# Designing a minibinder for a Tranquillimonas rosea response regulator

The target is a response regulator receiver domain-containing protein from Tranquillimonas rosea, possibly a single domain of it.

Target sequence: MTDLIQKTVLIVEDDVLISLDLTQIAEGAGCRVMGPYTSAAKAYEALNGSSPDMALVDFDLGDHTSADLLGTLLDRAVPVTILSGHPREELPAPLRGLDIMQKPVVQRDLERRLADDEAE

Starting binder: SKEELENLEDLIDDKVEEVPDKERSLLLDRMIKEMKKIAKKIGDPKEAEKEFEELAKEGRKLKSNKELRKFFKKILKDLKKRLEKKMSQ

Modelled complex:
Amino acid sequence: MTDLIQKTVLIVEDDVLISLDLTQIAEGAGCRVMGPYTSAAKAYEALNGSSPDMALVDFDLGDHTSADLLGTLLDRAVPVTILSGHPREELPAPLRGLDIMQKPVVQRDLERRLADDEAE
Amino acid sequence: SKEELENLEDLIDDKVEEVPDKERSLLLDRMIKEMKKIAKKIGDPKEAEKEFEELAKEGRKLKSNKELRKFFKKILKDLKKRLEKKMSQ
């Protein structure tokens, strides 16, 4: 079943435990993981070689290239989910319209997002 | 793959020592699972399963994140060598 179509998920998160949890949830859901990357700069460089089907991007990356990363993903029409320790209302206005998943990440909520296009 | 190993190396080098001491056991479990997945792709899955069961036991005896970082780096170095050997064949 996953042999025919496998969604590639970009993961950008600098917390090691969160990164590993996200990776293992995505792989358990049948996805291939691009990353996880601990910085926006590394993720941005990876986009030169391939494009993911969706992205999970931590809002609190310690890297000044986050805007470049998000801009590139949006230009390629890659669905982006922002991971945030803050509620939507506390995010900068340009980000409030995006899909936001508040930390701590709940496995079933992530699984639902990963499955949106796979069942088709 | 080589990219998976490079990404784990970044996590190990940059972030493992930042994990709170109370979460060391969870860090070990998560990292072992990920490295075992890679080992199963490179070689025999049944052998990788047994190998990483023993590595998990060894890792649980470690008392600090610095020791654990060194432990993970040794495993990662070995996996890189296995991958390079497989790719050269």
């Amino acid at each position: 079943m996953t042999d025919l179509i496998q969604k590639t998920v970009l993961i950008v998160e600098d917390d090691v435990l969160i990164s590993l949890d996200l990776t293992q949830i995505a792989e358990g859901a049948g996805c291939r993981v691009m990353g996880p990357y601990t910085s926006a700069a590394k993720a941005y460089e990876a986009l030169n070689g391939s494009s993911p089907d969706m992205a999970l991007v931590d809002f609190d990356l310690g890297d000044h290239t986050s805007a470049d990363l998000l801009g590139t993903l949006l230009d390629r029409a890659v669905p982006v989910t922002i991971l945030s320790g803050h509620p939507r209302e506390e995010l900068p206005a340009p980000l409030r319209g995006l899909d936001i998943m508040q930390k701590p990440v709940v496995q079933r909520d992530l699984e639902r997002r990963l499955a949106d296009d796979e069942a088709e | 793959s080589k990219e998976e190993l490079e990404n784990l190396e970044d996590l190990i080098d940059d972030k493992v020592e930042e994990v709170p001491d109370k979460e060391r056991s969870l860090l070990l479990d998560r990292m072992i699972k990920e490295m075992k997945k890679i080992a199963k792709k490179i070689g025999d899955p049944k052998e990788a399963e047994k190998e990483f069961e023993e590595l998990a036991k060894e890792g649980r005896k470690l008392k600090s994140n610095k020791e654990l970082r060194k432990f993970f780096k040794k495993i990662l170095k070995d996996l890189k060598k296995r991958l390079e050997k497989k790719m050269s064949q």

All structures and effects on binding are computed predictions, not measurements.

## Trial 1

What happens on changing the starting binder's aspartate 10 to arginine and leucine 27 to isoleucine? Asp10, in helix 1, forms a salt bridge with target Lys42; Leu27, in helix 2, packs against target Val16 and Leu17.

Result: Predicted affinity is far lower, with no reliable pose. Arginine may repel Lys42. The starting binder remains the parent sequence, the best design so far.

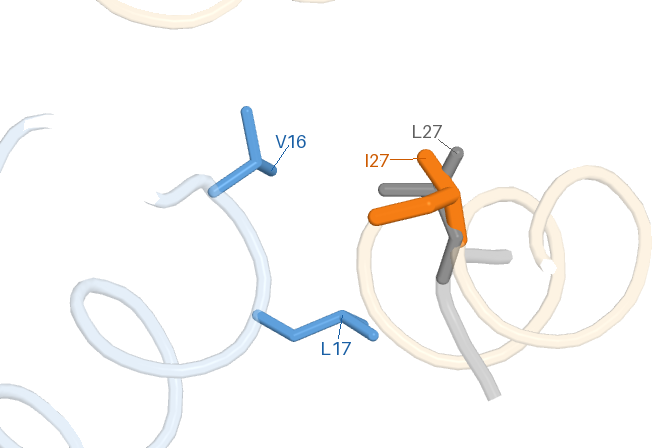
Leucine 27 to isoleucine near target Val16 and Leu17, with the old side chain gray, the new orange and target residues blue. Dashes in these pictures mark polar contacts in a single prediction; the text follows the consensus of the predictions, so the two can differ.

## Trial 2

What about aspartate 10 to glutamine, leucine 11 to asparagine and arginine 30 to glutamine? Asp10 pairs with target Lys42, and neighboring Leu11 touches target Val16, Ser19 and Thr38. From helix 2, Arg30 contacts target Leu20, Asp21 (a salt bridge) and Gln24.

Result: The variant is predicted to bind much worse, and its placement is uncertain. Neutral amides probably cannot replace charge pairs and hydrophobic packing.

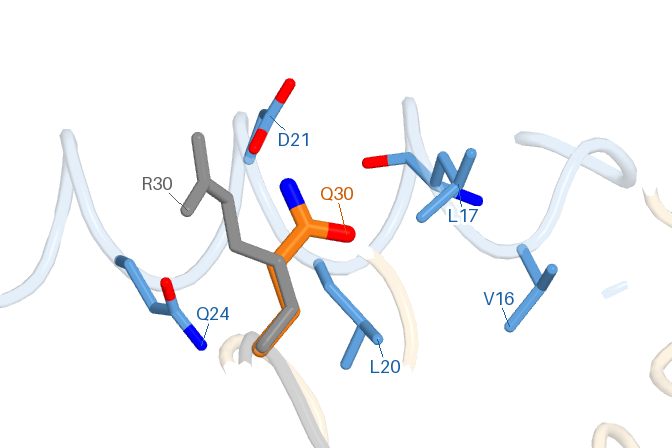
Arginine 30 to glutamine, overlaid on the parent's pose, near target Leu20, Asp21 and Gln24.

## Trial 3

How does helix 2 respond to changing glutamate 23 to aspartate and lysine 37 to methionine? Glu23 rests against target Leu17, and Lys37 forms a salt bridge with target Glu27.

Result: Predicted affinity is higher, and this becomes the parent sequence. Both new residues keep their packing partners, though the salt bridge goes. Binder Lys15 reaches target Val16, and binder Arg30 hydrogen-bonds to target Leu17's backbone, suggesting a closer fit.

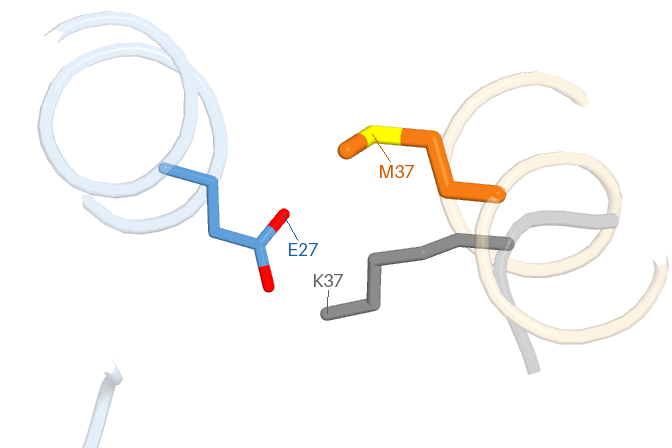
Lysine 37 to methionine beside target Glu27.

## Trial 4

What follows from changing asparagine 7 to histidine and leucine 26 to valine? Asn7, in helix 1, touches target Gly35 and Tyr37 and hydrogen-bonds to Gly35's backbone. Leu26, in helix 2, meets target Leu17.

Result: The pair is predicted to destabilize the complex and is dropped. His7 packs without the hydrogen bond, and the shorter Val26 only grazes Leu17. Binder Arg30 also loses its salt bridge with target Asp21, which may contribute.

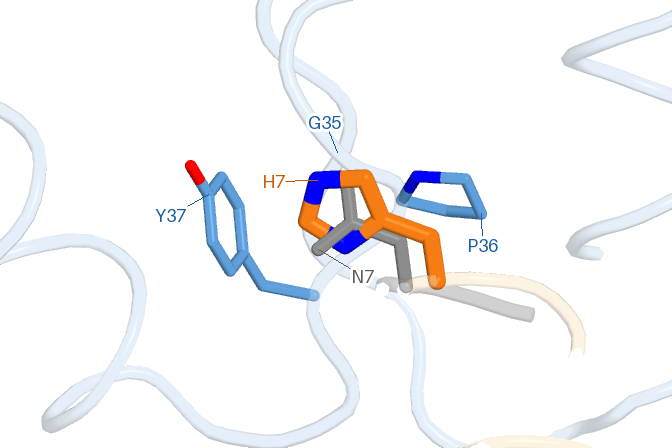
Asparagine 7 to histidine beside target Gly35, Pro36 and Tyr37.

## Trial 5

What if the substitutions are asparagine 7 to lysine, valine 19 to leucine and methionine 37 to lysine? Asn7 lies against target Gly35 and Tyr37, the loop residue Val19 against target Leu17, and Met37 against target Glu27.

Result: Predicted affinity falls steeply, and no dependable pose emerges. The starting binder accommodated Lys37, so suspicion falls mainly on the other substitutions.

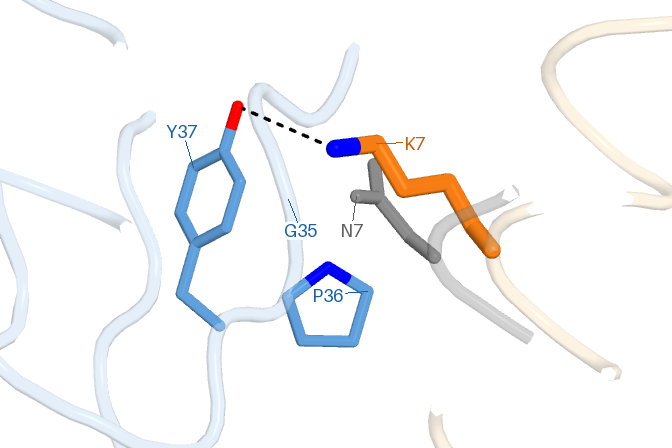
Asparagine 7 to lysine near target Gly35, Pro36 and Tyr37.

## Trial 6

How does changing leucine 8 to serine and glutamate 34 to arginine fare? Leu8, in helix 1, brushes target Leu20. Glu34, in helix 2, packs against Leu20 near the like-charged target Glu27.

Result: This variant is predicted to bind far worse and has no clear pose. Relieving repulsion is evidently not enough; serine may weaken the binder's core, or arginine may fit poorly.

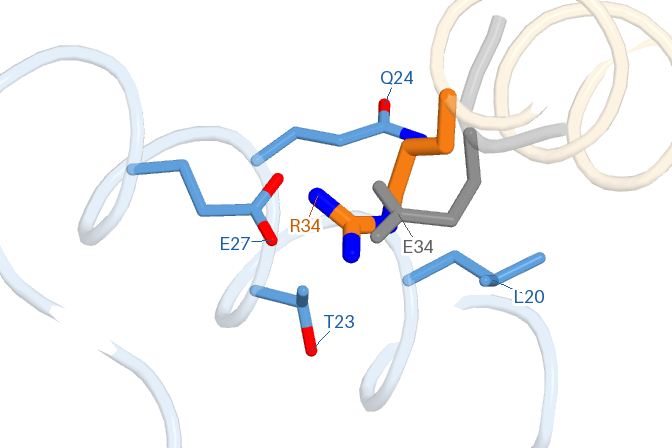
Glutamate 34 to arginine, overlaid on the parent's pose, near target Leu20, Thr23, Gln24 and Glu27.

## Trial 7

What comes of changing leucine 11 to phenylalanine and arginine 30 to glutamate? Leu11 contacts target Val16, Ser19 and Thr38. Arg30 pairs with target Asp21 and contacts target Leu17, Leu20 and Gln24.

Result: Strong destabilization is predicted, with the binder's position unresolved. Glutamate would likely repel Asp21, and phenylalanine may be too bulky.

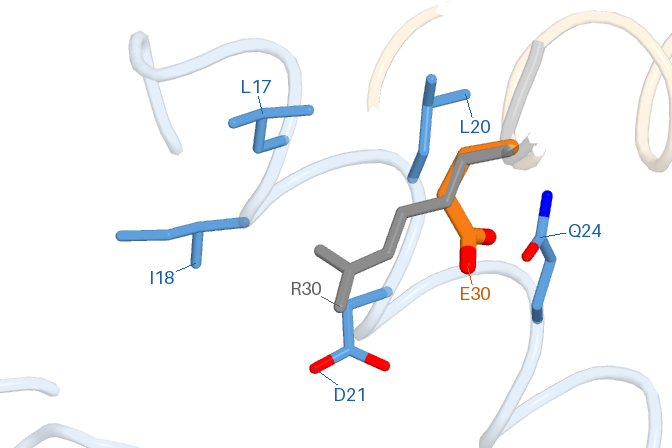
Arginine 30 to glutamate, overlaid on the parent's pose, near target Leu17, Leu20, Asp21 and Gln24.

## Trial 8

What about lysine 15 to valine and lysine 73 to arginine? Lys15, in helix 1, touches target Asp14, Val16 and Thr38. Lys73, in helix 4, makes no lasting target contact.

Result: Predicted affinity is much lower. Arg73 stays out of contact, so Val15, which misses Asp14, is the likelier cause. Binder Asp10 loses its salt bridge, and binder Leu11 trades target Ser19 and Thr38 for Leu20.

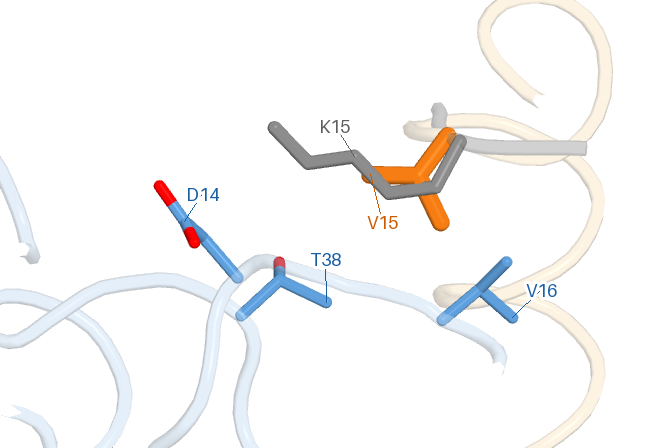
Lysine 15 to valine near target Asp14, Val16 and Thr38.

## Trial 9

What happens with asparagine 7 to glutamate, leucine 11 to phenylalanine and arginine 30 to proline? On the target, Asn7 hydrogen-bonds to Gly35, Leu11 packs around Val16, and Arg30 pairs with Asp21.

Result: The binder is predicted to bind far worse, without a trustworthy pose. Proline removes the charge and could kink helix 2, though the other substitutions may share responsibility.

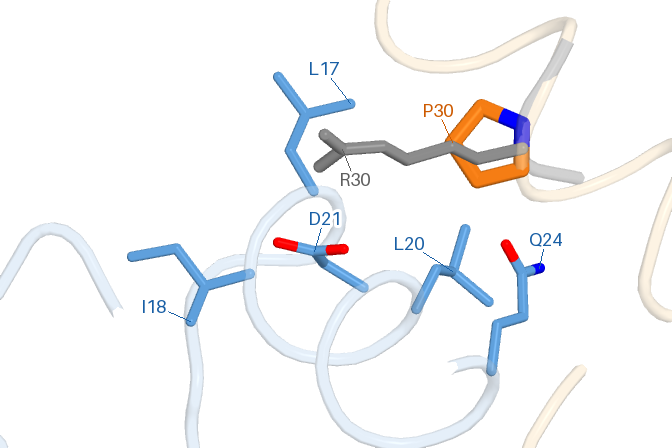
Arginine 30 to proline, overlaid on the parent's pose, near target Leu17, Leu20, Asp21 and Gln24.

## Trial 10

How about asparagine 7 to proline, arginine 30 to lysine and glutamate 34 to tyrosine? On the target, Asn7 meets Gly35 and Tyr37, Arg30 spans Leu17, Leu20, Asp21 and Gln24, and Glu34 touches Leu20 near Glu27.

Result: Together they are predicted to stabilize the complex, giving a new parent sequence. Pro7 and Lys30 give up hydrogen bonds, but Pro7 keeps its packing and Lys30 the Asp21 salt bridge. Tyr34 covers target Leu20 and Thr23 without repelling Glu27, which now pairs with binder Lys41. Binder Glu4 also pairs with target Arg32. Better charge matching is a plausible explanation, though no substitution is isolated.

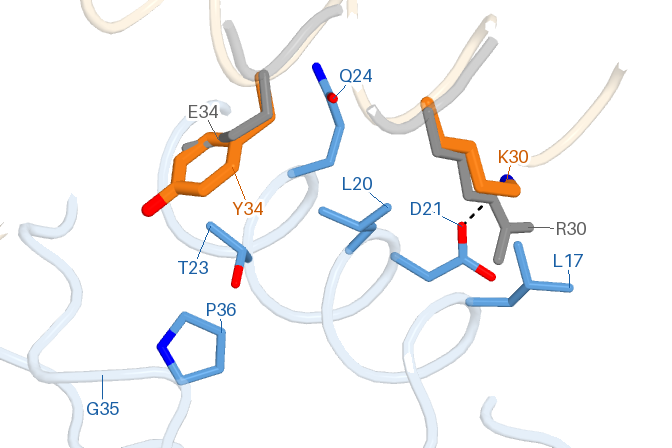
Arginine 30 to lysine and glutamate 34 to tyrosine near target Leu17, Leu20, Asp21 and Thr23.

## Trial 11

What follows from proline 7 to tyrosine, lysine 30 to methionine and methionine 37 to phenylalanine? On the target, Pro7 touches Gly35 and Tyr37, Lys30 pairs with Asp21, and Met37 contacts Glu27.

Result: Predicted affinity drops sharply, leaving no credible pose. Methionine cannot form the salt bridge, and the aromatic rings may crowd the interface.

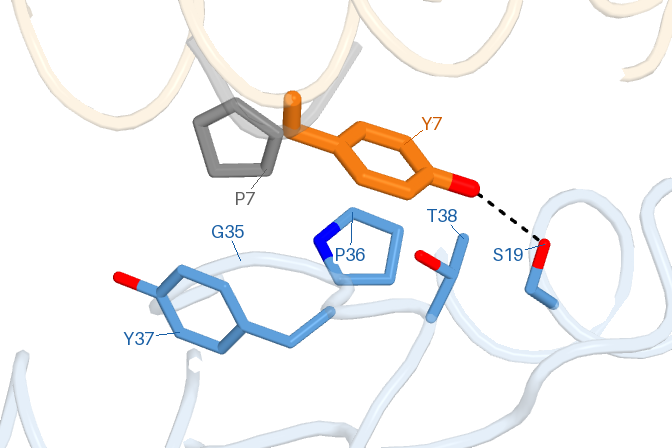
Proline 7 to tyrosine near target Gly35, Pro36 and Tyr37.

## Trial 12

What does changing leucine 26 to methionine and lysine 33 to threonine do? In helix 2, Leu26 now only skims target Leu17, while Lys33 rests on target Gln24.

Result: Predicted affinity is essentially unchanged, so the parent sequence stays. Both new residues touch their partners only lightly, suggesting these contacts matter little here.

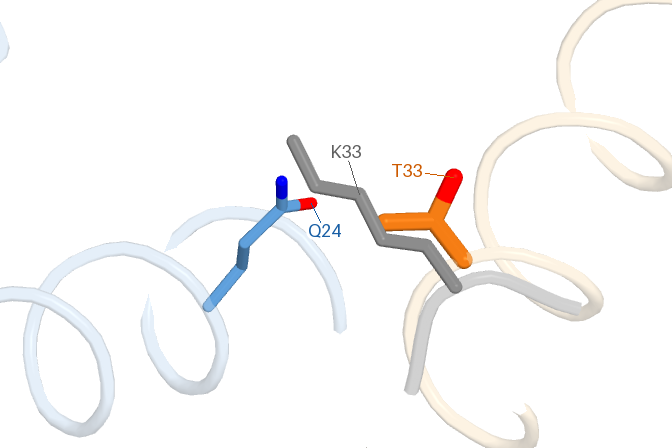
Lysine 33 to threonine beside target Gln24.

## Trial 13

What about aspartate 10 to glutamate, leucine 26 to glutamate and lysine 41 to leucine? Asp10 pairs with target Lys42, Leu26 grazes target Leu17, and Lys41, in helix 2, pairs with target Glu27.

Result: The variant is predicted to bind worse. Glu10 keeps its salt bridge, but Leu41 loses contact, and Glu26 packs on Leu17 close to negatively charged target Asp21. Poorer charge matching is a likely cause.

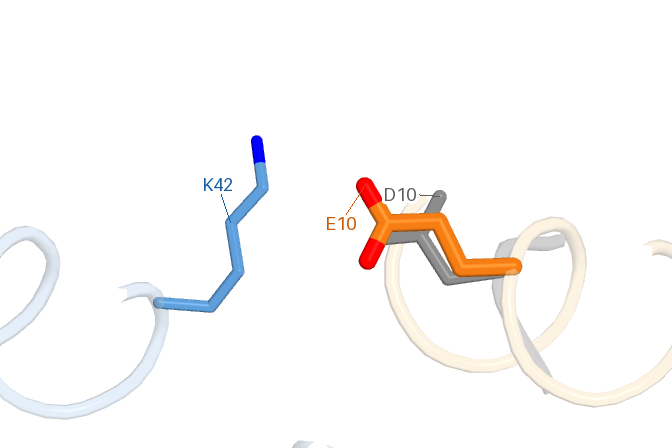
Aspartate 10 to glutamate beside target Lys42.

## Trial 14

What happens on changing leucine 11 to alanine and leucine 27 to asparagine? Leu11 packs against target Val16 and Ser19, and Leu27 against target Val16 and Leu17.

Result: These substitutions are predicted to destabilize the complex greatly, and no pose is convincing. A small residue and a polar one probably leave this hydrophobic patch poorly covered.

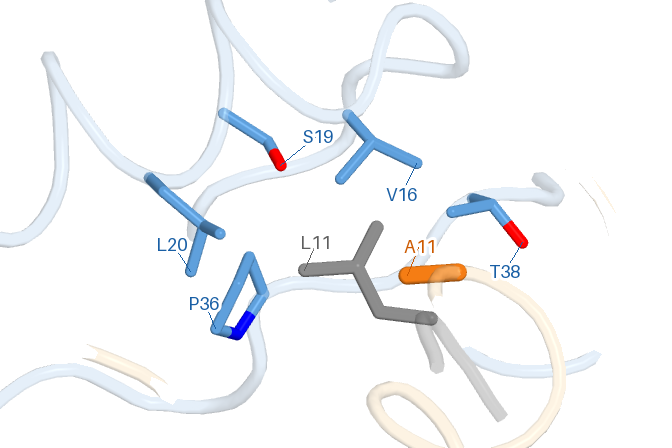
Leucine 11 to alanine near target Val16, Ser19 and Leu20.

## Trial 15

How does helix 2 take methionine 31 to valine and lysine 41 to asparagine? Met31 lies against target Leu20, and Lys41 pairs with target Glu27.

Result: Predicted affinity is lower. Val31 scarcely reaches Leu20, Asn41 makes no stable contact, and binder Leu27 leaves target Val16. These losses apparently outweigh new packing by binder Pro7 and Lys15.

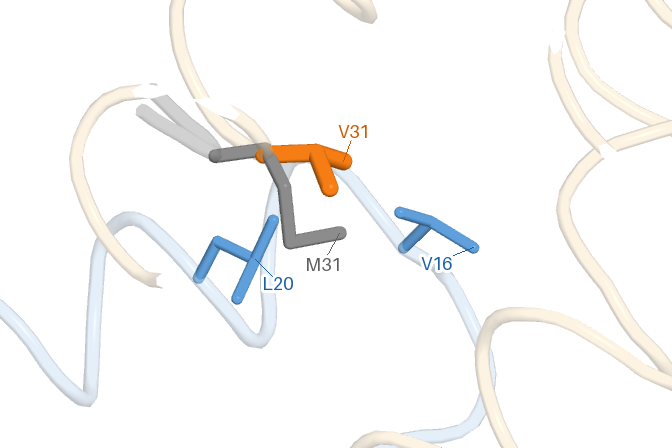
Methionine 31 to valine near target Val16 and Leu20.

## Trial 16

What comes of leucine 11 to isoleucine and valine 19 to isoleucine? Leu11 contacts target Val16 and Ser19, while Val19 only brushes target Val16 and Leu17.

Result: This design is predicted to bind better and becomes the parent sequence. Ile11 keeps Val16 but leaves Ser19, and Ile19 packs against Leu17. Binder Pro7 gains target Pro36, while binder Lys15 touches Val16 and hydrogen-bonds to target Asp14's backbone. The pair seems to fit the hydrophobic patch more snugly.

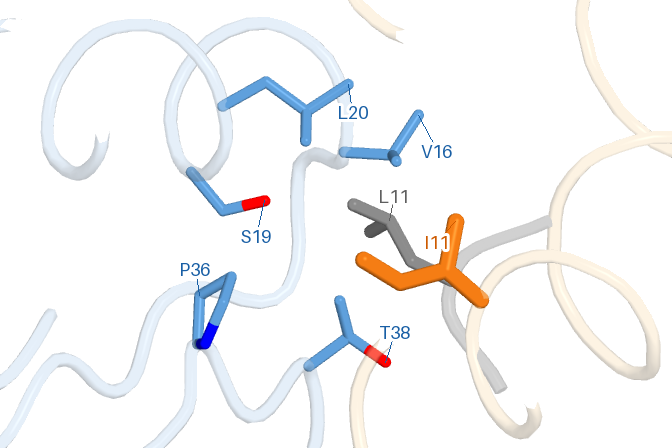
Leucine 11 to isoleucine near target Val16, Ser19 and Leu20.

## Trial 17

What about aspartate 10 to glutamate with lysine 15 to valine? Asp10 pairs with target Lys42. Lys15 hydrogen-bonds to target Asp14's backbone and touches target Val16 and Thr38.

Result: Predicted affinity is lower, so neither is kept. Glu10 preserves the salt bridge, but Val15 retains only Val16, suggesting that lysine's length and polar tip matter.

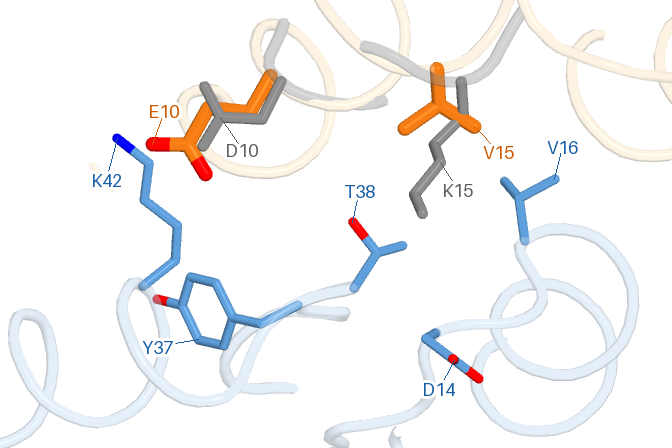
Lysine 15 to valine and aspartate 10 to glutamate near target Asp14, Val16, Thr38 and Lys42.

## What does this target want from a binder?

The best design comes from trial 16 and carries the substitutions of trials 3, 10 and 16. It has a confidently modelled interface and is predicted to bind far better than the starting binder.

Final binder: SKEELEPLEDIIDDKVEEIPDKDRSLLLDKMIKYMKMIAKKIGDPKEAEKEFEELAKEGRKLKSNKELRKFFKKILKDLKKRLEKKMSQ

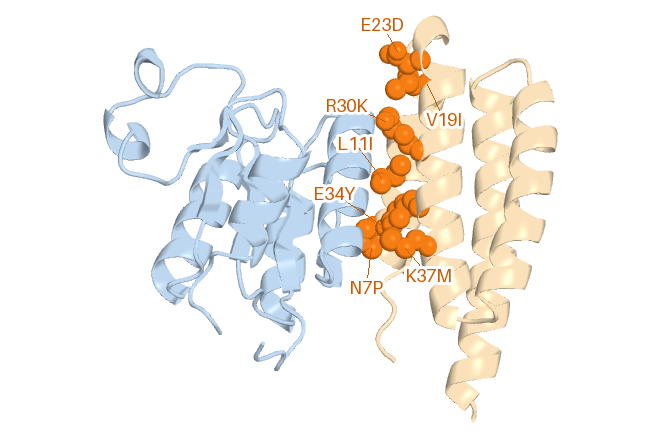
The final complex, with the target pale blue, the binder pale orange and side chains that differ from the start as orange spheres.

Substitutions always came in groups, so preferences at single positions are inferences. The predictions favor hydrophobic cover for target Val16, Leu17 and Leu20, supplied by binder Ile11, Ile19, Leu27, Met31 and Tyr34. Binder Pro7 suits the target's Gly35 to Tyr37 loop, while binder Asp23, Leu26 and Met37 add packing.

Around this patch, they favor complementary charges: an acid at binder position 10 for target Lys42, lysine or arginine at 30 for target Asp21, and lysine at 41 for target Glu27. Binder Lys15 provides the reach to target Asp14.

They disfavor removing or reversing those charges, shortening binder positions 15 or 31 to valine, placing an acid at 26, making 11 or 27 polar, and putting alanine or phenylalanine at 11.